# A nanobody against a DUF4283 domain: recognition around a tryptophan

A helical tryptophan, with a broad indole ring and an NH that can donate a hydrogen bond, is the landmark of this site on a DUF4283 domain-containing protein from Brassicaceae. The binder is a 114-residue nanobody. All structures and binding effects here are computed estimates that only experiments could confirm.

Target sequence: MNRKFSTAEKGKGIDQPVEPTRATRVRVPHFDPAELVHNHDLMLIGRITNPKIQKMWALLPFLADHWKVSSRPVCADMGHERFQYQFACEEDIQLIMANRPYHFAHWMVILQRWEPTVASPFPSQIPFWIKVHGVPSHLWSNAMLLSLASNIGHFESSEIITSSARVRVMINGLKPLIISSTLEFSTGDEVKAELVYERLEIHCSLCHMLDHDIKECPESEERQSHKYIENTQREDKC

Starting nanobody: QVQLQESGGGLVQAGGSLRLSCAASGSSIRIDAAGWYRQAPGKQREFVAISIEDFTYSAGSVKGRFTISRDNAKNTVYLQMNSLEPEDTAVYYCNVDIEDREYWGQGTQVTVSA

Predicted complex (target, then binder):
Amino acid sequence: MNRKFSTAEKGKGIDQPVEPTRATRVRVPHFDPAELVHNHDLMLIGRITNPKIQKMWALLPFLADHWKVSSRPVCADMGHERFQYQFACEEDIQLIMANRPYHFAHWMVILQRWEPTVASPFPSQIPFWIKVHGVPSHLWSNAMLLSLASNIGHFESSEIITSSARVRVMINGLKPLIISSTLEFSTGDEVKAELVYERLEIHCSLCHMLDHDIKECPESEERQSHKYIENTQREDKC
Amino acid sequence: QVQLQESGGGLVQAGGSLRLSCAASGSSIRIDAAGWYRQAPGKQREFVAISIEDFTYSAGSVKGRFTISRDNAKNTVYLQMNSLEPEDTAVYYCNVDIEDREYWGQGTQVTVSA
Repeated sequence: MNRKFSTAEKGKGIDQPVEPTRATRVRVPHFDPAELVHNHDLMLIGRITNPKIQKMWALLPFLADHWKVSSRPVCADMGHERFQYQFACEEDIQLIMANRPYHFAHWMVILQRWEPTVASPFPSQIPFWIKVHGVPSHLWSNAMLLSLASNIGHFESSEIITSSARVRVMINGLKPLIISSTLEFSTGDEVKAELVYERLEIHCSLCHMLDHDIKECPESEERQSHKYIENTQREDKC
Repeated sequence: QVQLQESGGGLVQAGGSLRLSCAASGSSIRIDAAGWYRQAPGKQREFVAISIEDFTYSAGSVKGRFTISRDNAKNTVYLQMNSLEPEDTAVYYCNVDIEDREYWGQGTQVTVSA
């Protein structure tokens, strides 16, 4: 026995001369996702940073060939500039994750463990070792490195040796890189630190995004507009 | 409306060489990326090599034997195949990206006899 709601019951009080959007809302019955989540324990999710250059059909075999793991992982293009790899064991994943960051065709690749999230910016995080230049060595402390790293991303570890201070930080690869910071010490001293990212490849030298170079930078177009105005003023001399 | 013309395939004895060509024709062509795939009978299509700007890469299964190159003035992509083995027998497909659009050749047969 099927009873359908009439059009009048659904559209009471409103005429709709324009056809509505063809979308529905579906209520999903309760289920426990624990087993489904567990099935992804050995999965890495990646995102390319430059879709004009990094072709998925070449990137996927390139990374699989590059990784010297116990068995070749199963790969898939997930669309929307994302990809996945399924591994056979945790040890292989730990090796790959420890050797980040990666690149393909000179552009960075974002790679994280799978997470049960619906957030659209996932994956976004890239770890970098960042050398801190311009800070006198008597100011090199783990507290300074922690404060600096927490300002630019998520701190993972630090290293202070006789000749250098550097910090391992998870950075949001979808936002501009921070290349300098002003450090304020409790003494009142201010020091400008230059941040040098290890294993960084092509990126915009003007805005520091990872997804284009200066030739395609929106801010570069604004500079070209200013340059044109200056050239026009030069012609007035003649 | 890009057209790809593949050539250079055929029958060759093991240890021999072949050079595949893939010429792109059409108006205002600039190849952004180019590559080669192959498909042996009963197997899935396999990546062989790619050229993107100054970057090139050949798959591990053919590394050291196959080299991709291109001549941008002629809009032509090449695959130099040396030290051919019977396992290299497949249909080879040219793939190019032009202005963010992907184009595939119709394939050329390479057969390597023992």

Numbering runs sequentially along each chain and follows no antibody scheme. Each candidate is compared with its parent, the best design up to that point, and all substitutions are in the binder.

At the start, binder Y37, F47, I50 and N95 gather around target W57, while binder D97 forms a salt bridge with target K55. The binder's CDR2 loop reaches across target I53, F62, D65 and the F104–H106 loop.

## CDR2 and the aromatic patch

The first candidate combines G35K in CDR1 with I52L and F55W in CDR2, and predicted affinity falls sharply. In the parent, binder G35 grazes target W57, binder I52 rests on target I53 and F104, and binder F55 lies against target F62 and F104–H106. The candidate yields no reliable model of the complex. A lysine in place of glycine or a larger ring could crowd the interface, but the cause cannot be assigned.

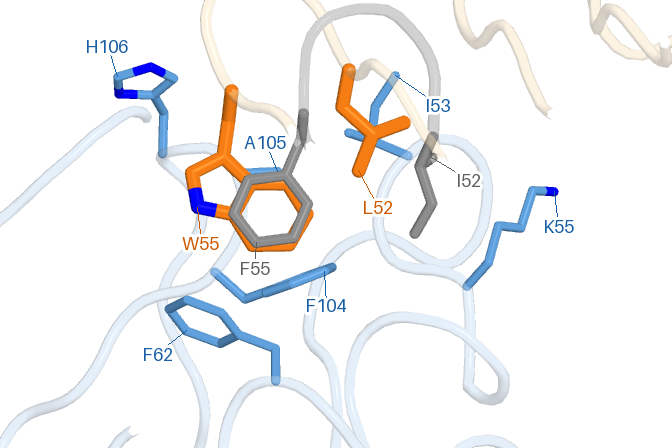
F55W and I52L are shown near target I53, F62 and F104–H106, with old side chains in gray, new ones in orange and target residues in blue. Only one of the repeated predictions is pictured each time, with dashes for its possible hydrogen bonds; a bond that most other predictions lack is treated as absent in the text.

Y57L in CDR2 with D100Q in CDR3 makes a much poorer predicted binder. The binder's tyrosine packs on target F62 and hydrogen-bonds to D65, whereas leucine, lacking a hydroxyl, keeps only the F62 contact. The backbone of binder G60 also loses its bond to target D65, and binder I50 and F55 lose some packing. Position 100 skims target K52 both before and after, so the visible losses center on CDR2.

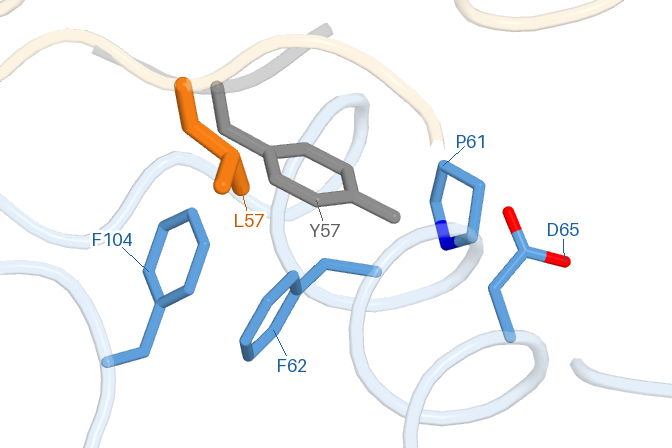
Y57L is shown beside target P61, F62, D65 and F104.

## CDR3 and the lysine-bearing loop

Pairing D100Q with the CDR1 substitution I31N raises predicted affinity. Neither residue at position 31 makes a lasting target contact. Binder Q100 brushes target P51 as well as K52, and binder F55 comes away from target F62. These small changes do not explain the gain or say which substitution supplies it. Both are carried into the new parent.

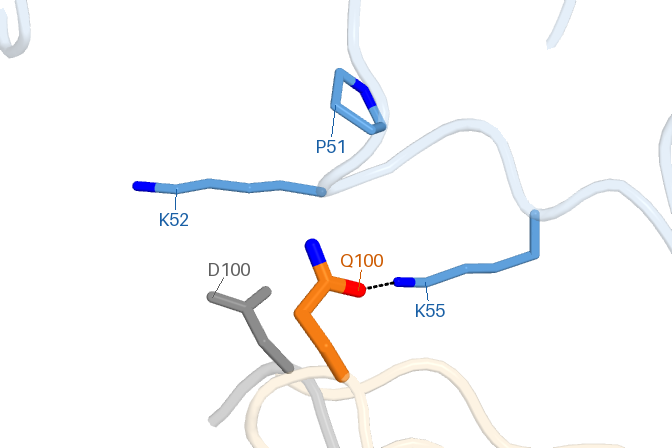
D100Q is shown near target P51, K52 and K55.

With D97S and I98T, predicted affinity is essentially unchanged, and the parent stays. Binder S97 still touches target K55 but has no charge for the salt bridge, and T98 makes a faint contact with K55 that isoleucine lacks. Meanwhile binder E99 forms a salt bridge with target K52, which may offset the loss.

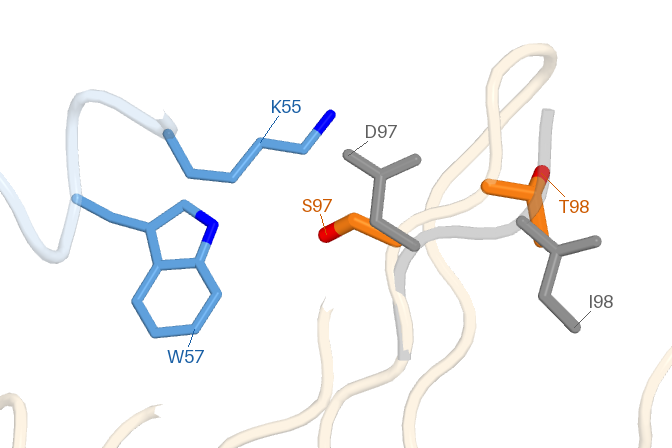
D97S and I98T are shown near target K55 and W57, with the old binder laid onto the new pose.

## The tryptophan and its flanks

I52V, Y57E and E102L together give a better predicted binder, which becomes the parent. At CDR3 position 102, a glutamate that hardly reaches target W57 gives way to a leucine that packs on it, a natural partner for a largely nonpolar ring. Binder V52 keeps the contact with target I53. Binder E57 leaves target D65 for F104 and A105, hydrogen-bonding to the A105 backbone while still touching F62.

The pose also shifts, and binder D97 loses its salt bridge to target K55, now packing on and hydrogen-bonding to W57. No single substitution can be credited from this comparison.

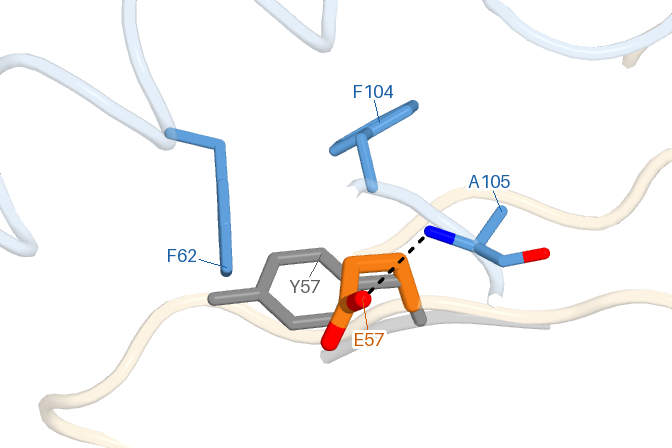
Y57E is shown near target F62, F104 and A105, with the old binder laid onto the new pose.

D97S, this time alone, lowers predicted affinity. Serine still packs on target W57 but drops the hydrogen bond. In this pose, the aspartate's carboxylate is probably better placed to accept a bond from the indole NH.

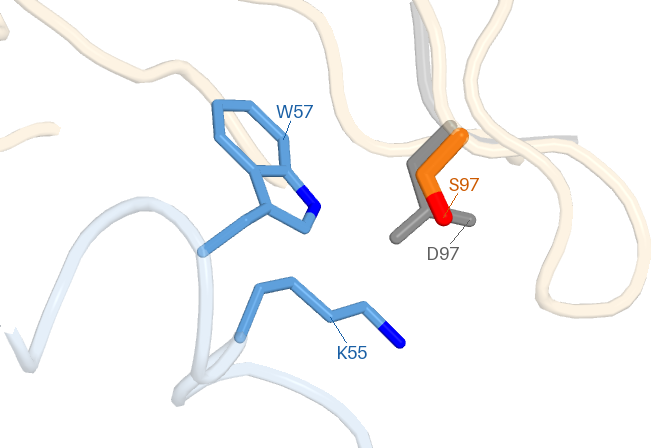
D97S is shown beside target K55 and W57.

L102Y is a poorer predicted binder. Tyrosine packs on target W57 as leucine does, but contacts rearrange elsewhere: binder F47 trades target F62 for W57, and binder F55 replaces I50 against target F104. A rigid ring may fit here less comfortably than a branched aliphatic chain.

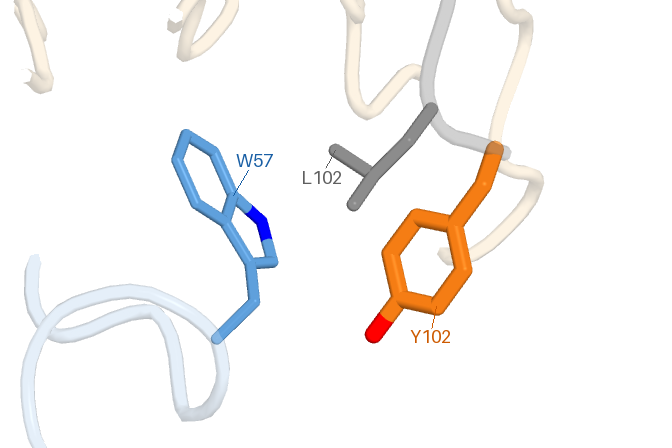
L102Y is shown against target W57.

Predicted affinity also falls with L102F. Packing on target W57 persists, so the contacts offer no explanation. Since phenylalanine has no hydroxyl, the size or shape of the ring is the likelier problem with both aromatics.

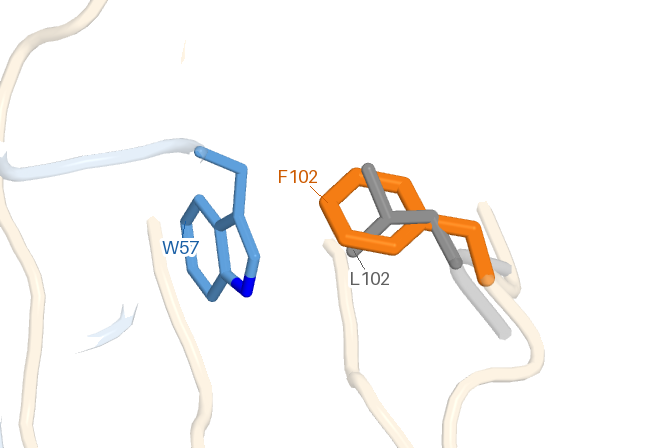
L102F is shown against target W57.

E57D leaves predicted affinity about level, and the parent is retained. The shorter acid loses the hydrogen bond to the target A105 backbone and only skims F62 and F104. Binder D97 regains its salt bridge with target K55 and binder F55 meets target F104, perhaps in compensation.

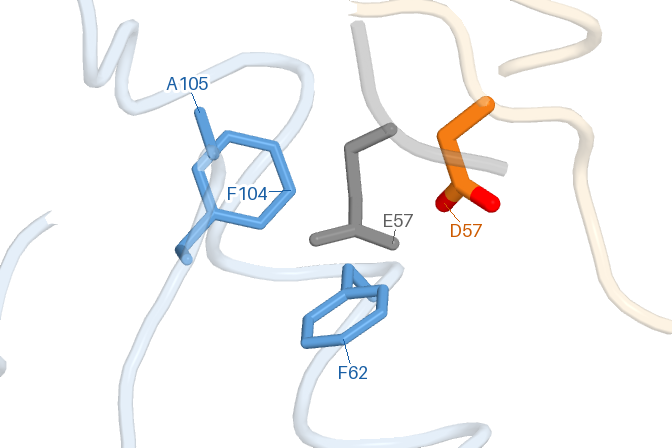
E57D is shown near target F62, F104 and A105.

The D97M candidate is a poorer predicted binder. Like serine, methionine packs on target W57 without the hydrogen bond. That a small polar residue and a long nonpolar one share this result suggests that packing alone cannot replace the aspartate's bond.

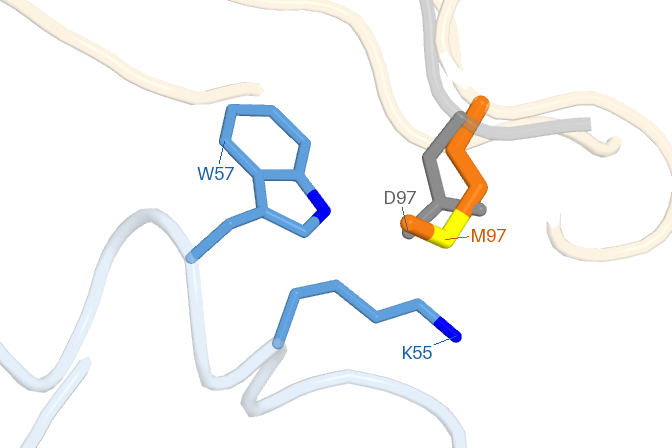
D97M is shown beside target K55 and W57.

Combining E57R with D97E gives a comparable predicted binder, and neither is kept. Binder E97 preserves the hydrogen bond to target W57 and reaches K55 for a salt bridge. Binder R57 keeps only target F62, giving up F104 and A105, and binder Y37 stops packing on target W57. Gains and losses may cancel.

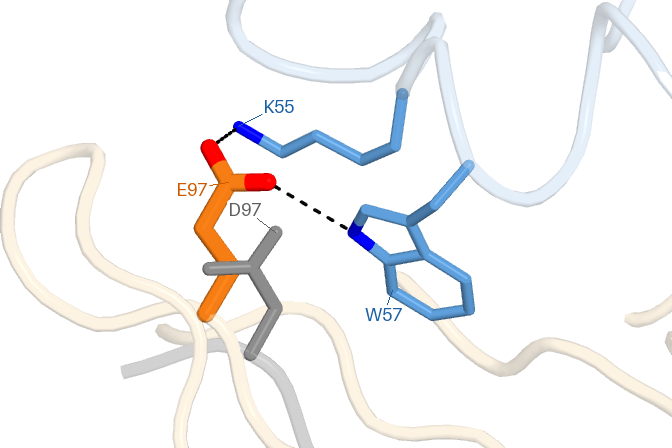
D97E is shown beside target K55 and W57.

When F55M accompanies D97E and L102F, predicted affinity drops steeply. In this parent, binder F55 lies against target I53, H106, W107 and I202, and the more flexible methionine loses W107. Binder E97 bonds to target W57 but no longer packs on it, while F102 keeps that packing. L102F is already unfavorable alone, and the other substitutions may add to the cost.

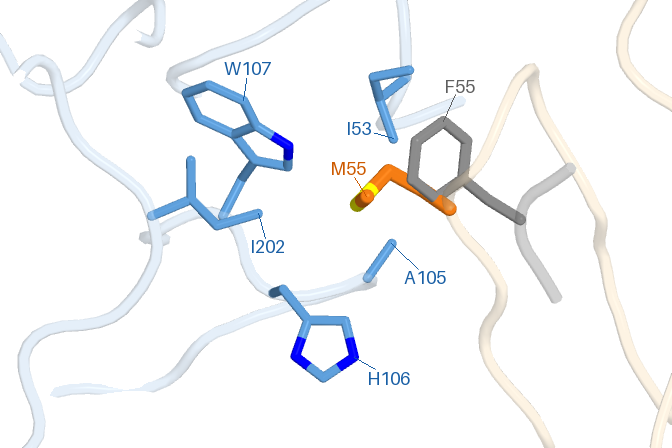
F55M is shown among target I53, A105, H106, W107 and I202.

## The helix face at target F62 and D65

E57Y restores the starting tyrosine, and predicted affinity rises. The side chain gives up the target A105 backbone bond, stays on F62 and hydrogen-bonds to D65, an arrangement that suits both ring and hydroxyl. Binder F47 returns to target W57, and binder D97 recovers its salt bridge with target K55. This candidate becomes the parent. It also implies that the earlier three-substitution gain comes from I52V, E102L or both.

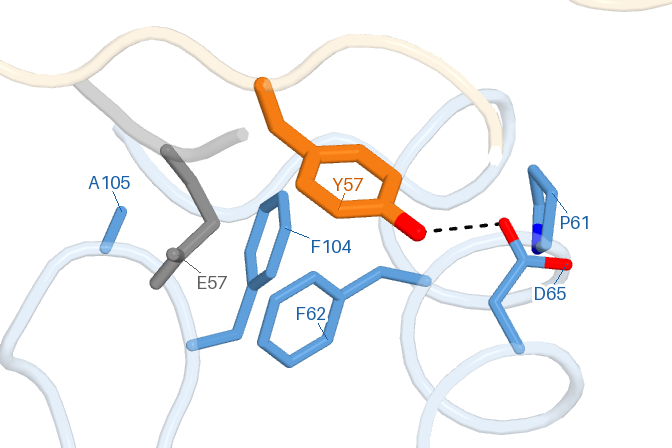
E57Y is shown among target P61, F62, D65, F104 and A105.

Y57L on this parent makes little difference to predicted affinity, so tyrosine stays. Leucine packs on target F62 and F104, while the bonds from binder Y57 and G60 to target D65 disappear. Those bonds are apparently dispensable here, perhaps offset by the added packing. The steep fall when Y57L accompanies D100Q in the starting design therefore seems to depend on context.

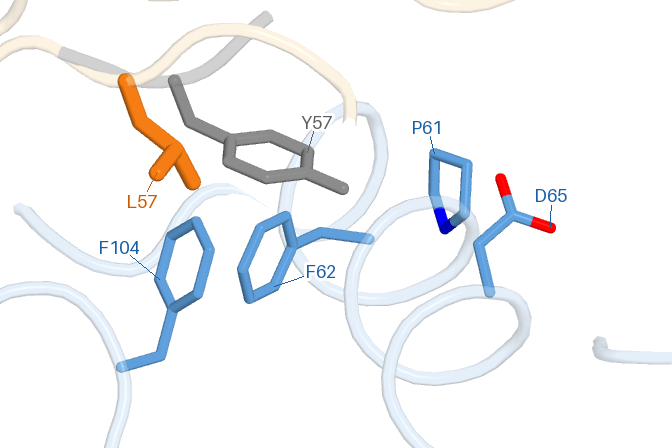
Y57L is shown beside target P61, F62, D65 and F104.

## Packing from target I53 to A58

V52I, E53G and L102E produce a far poorer predicted binder. Binder I52 still meets target I53, but glycine at binder position 53 has no side chain to do so. Binder E102 hardly touches target W57, and binder Y37 and D97 lose their hydrogen bonds to that residue. A new bond from binder D54 to target H106 does not make up the difference. The loosened hold on the tryptophan is a plausible cause, though the substitutions are not separated.

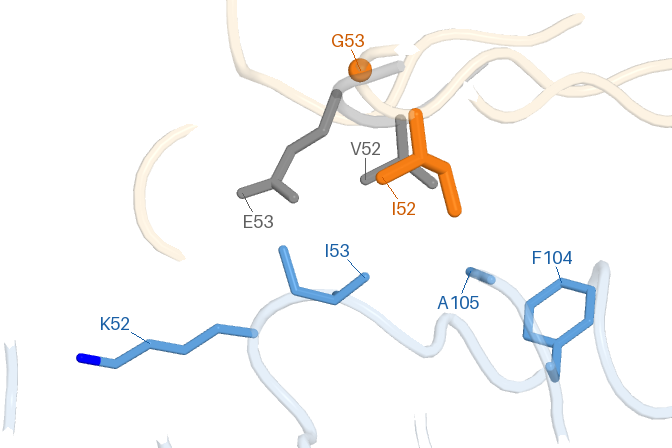
V52I and E53G are shown near target K52, I53, F104 and A105.

Predicted affinity falls heavily with G35K and D97H, and no dependable pose emerges. Histidine removes the carboxylate that engages target K55 and W57, while lysine adds bulk and charge where binder G35 sits close to target W57. Both candidates containing G35K lack a reliable pose, which casts suspicion on it without isolating it.

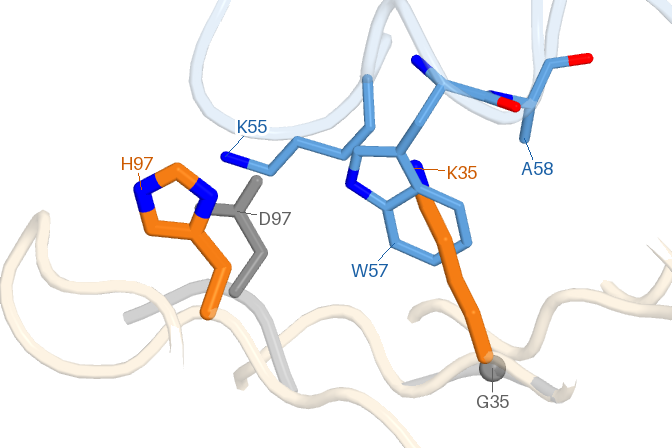
D97H and G35K are shown near target K55, W57 and A58, with the variant laid onto the parent's pose.

The combination of I50G and A59Y in CDR2 with D97W is likewise a much poorer predicted binder. It removes the isoleucine lying on target K55, W57 and A58, and puts large rings in place of the aspartate and of an alanine near target D65. A cavity and crowding are both possible, but the modelled complex is too uncertain to tell.

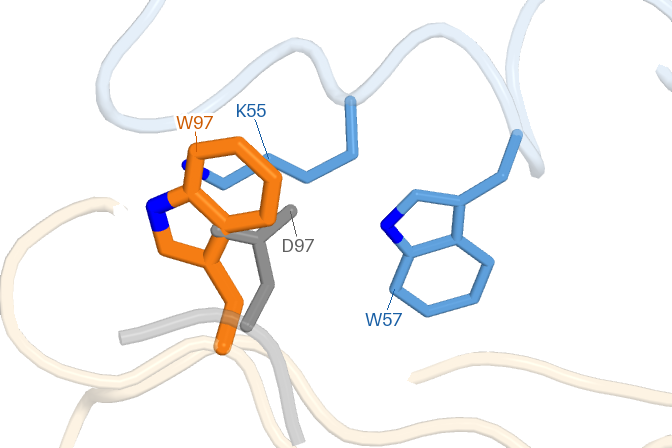
D97W is shown near target K55 and W57, with the variant laid onto the parent's pose.

## What the site favors

The best design is the parent established by E57Y, which differs from the start by I31N, I52V, D100Q and E102L. It is a far better predicted binder, and its interface is modelled with confidence.

Final nanobody: QVQLQESGGGLVQAGGSLRLSCAASGSSIRNDAAGWYRQAPGKQREFVAISVEDFTYSAGSVKGRFTISRDNAKNTVYLQMNSLEPEDTAVYYCNVDIEQRLYWGQGTQVTVSA

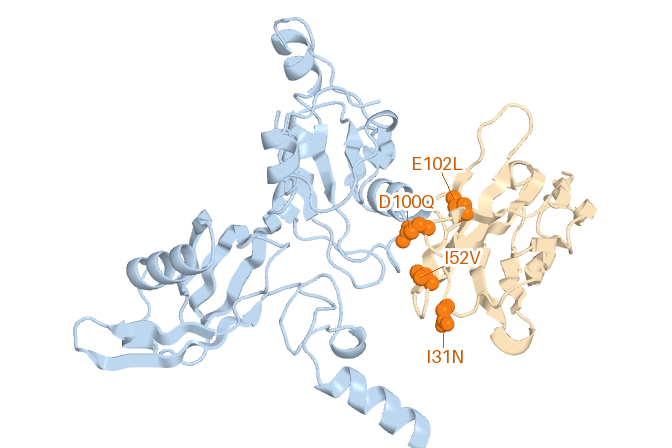
The final complex is shown with the target in pale blue, the binder in pale orange and the side chains that differ from the start as orange spheres.

The predictions favor a binder that surrounds target W57. Binder Y37, F47, I50 and N95 pack on it, with Y37 also bonding to its backbone. Position 102 does better with leucine than with either aromatic tried. Position 97 favors a carboxylate, and in the best design aspartate both hydrogen-bonds to target W57 and pairs with K55.

On the flanks, binder V52 and E53 cover target I53, binder F55 rests on target F104 and A105, and binder Q100 bonds to the target P51 backbone, though their separate contributions are untested. Binder position 57 is more tolerant: tyrosine against target F62 and D65 is preferred to glutamate, and leucine does about as well in the final background.

The predictions argue against phenylalanine or tyrosine at binder position 102, and against giving up the acid at 97. Less certainly, because these changes occur only in combination, they discourage lysine at 35, glycine at 50 or 53, and replacing the binder's F55.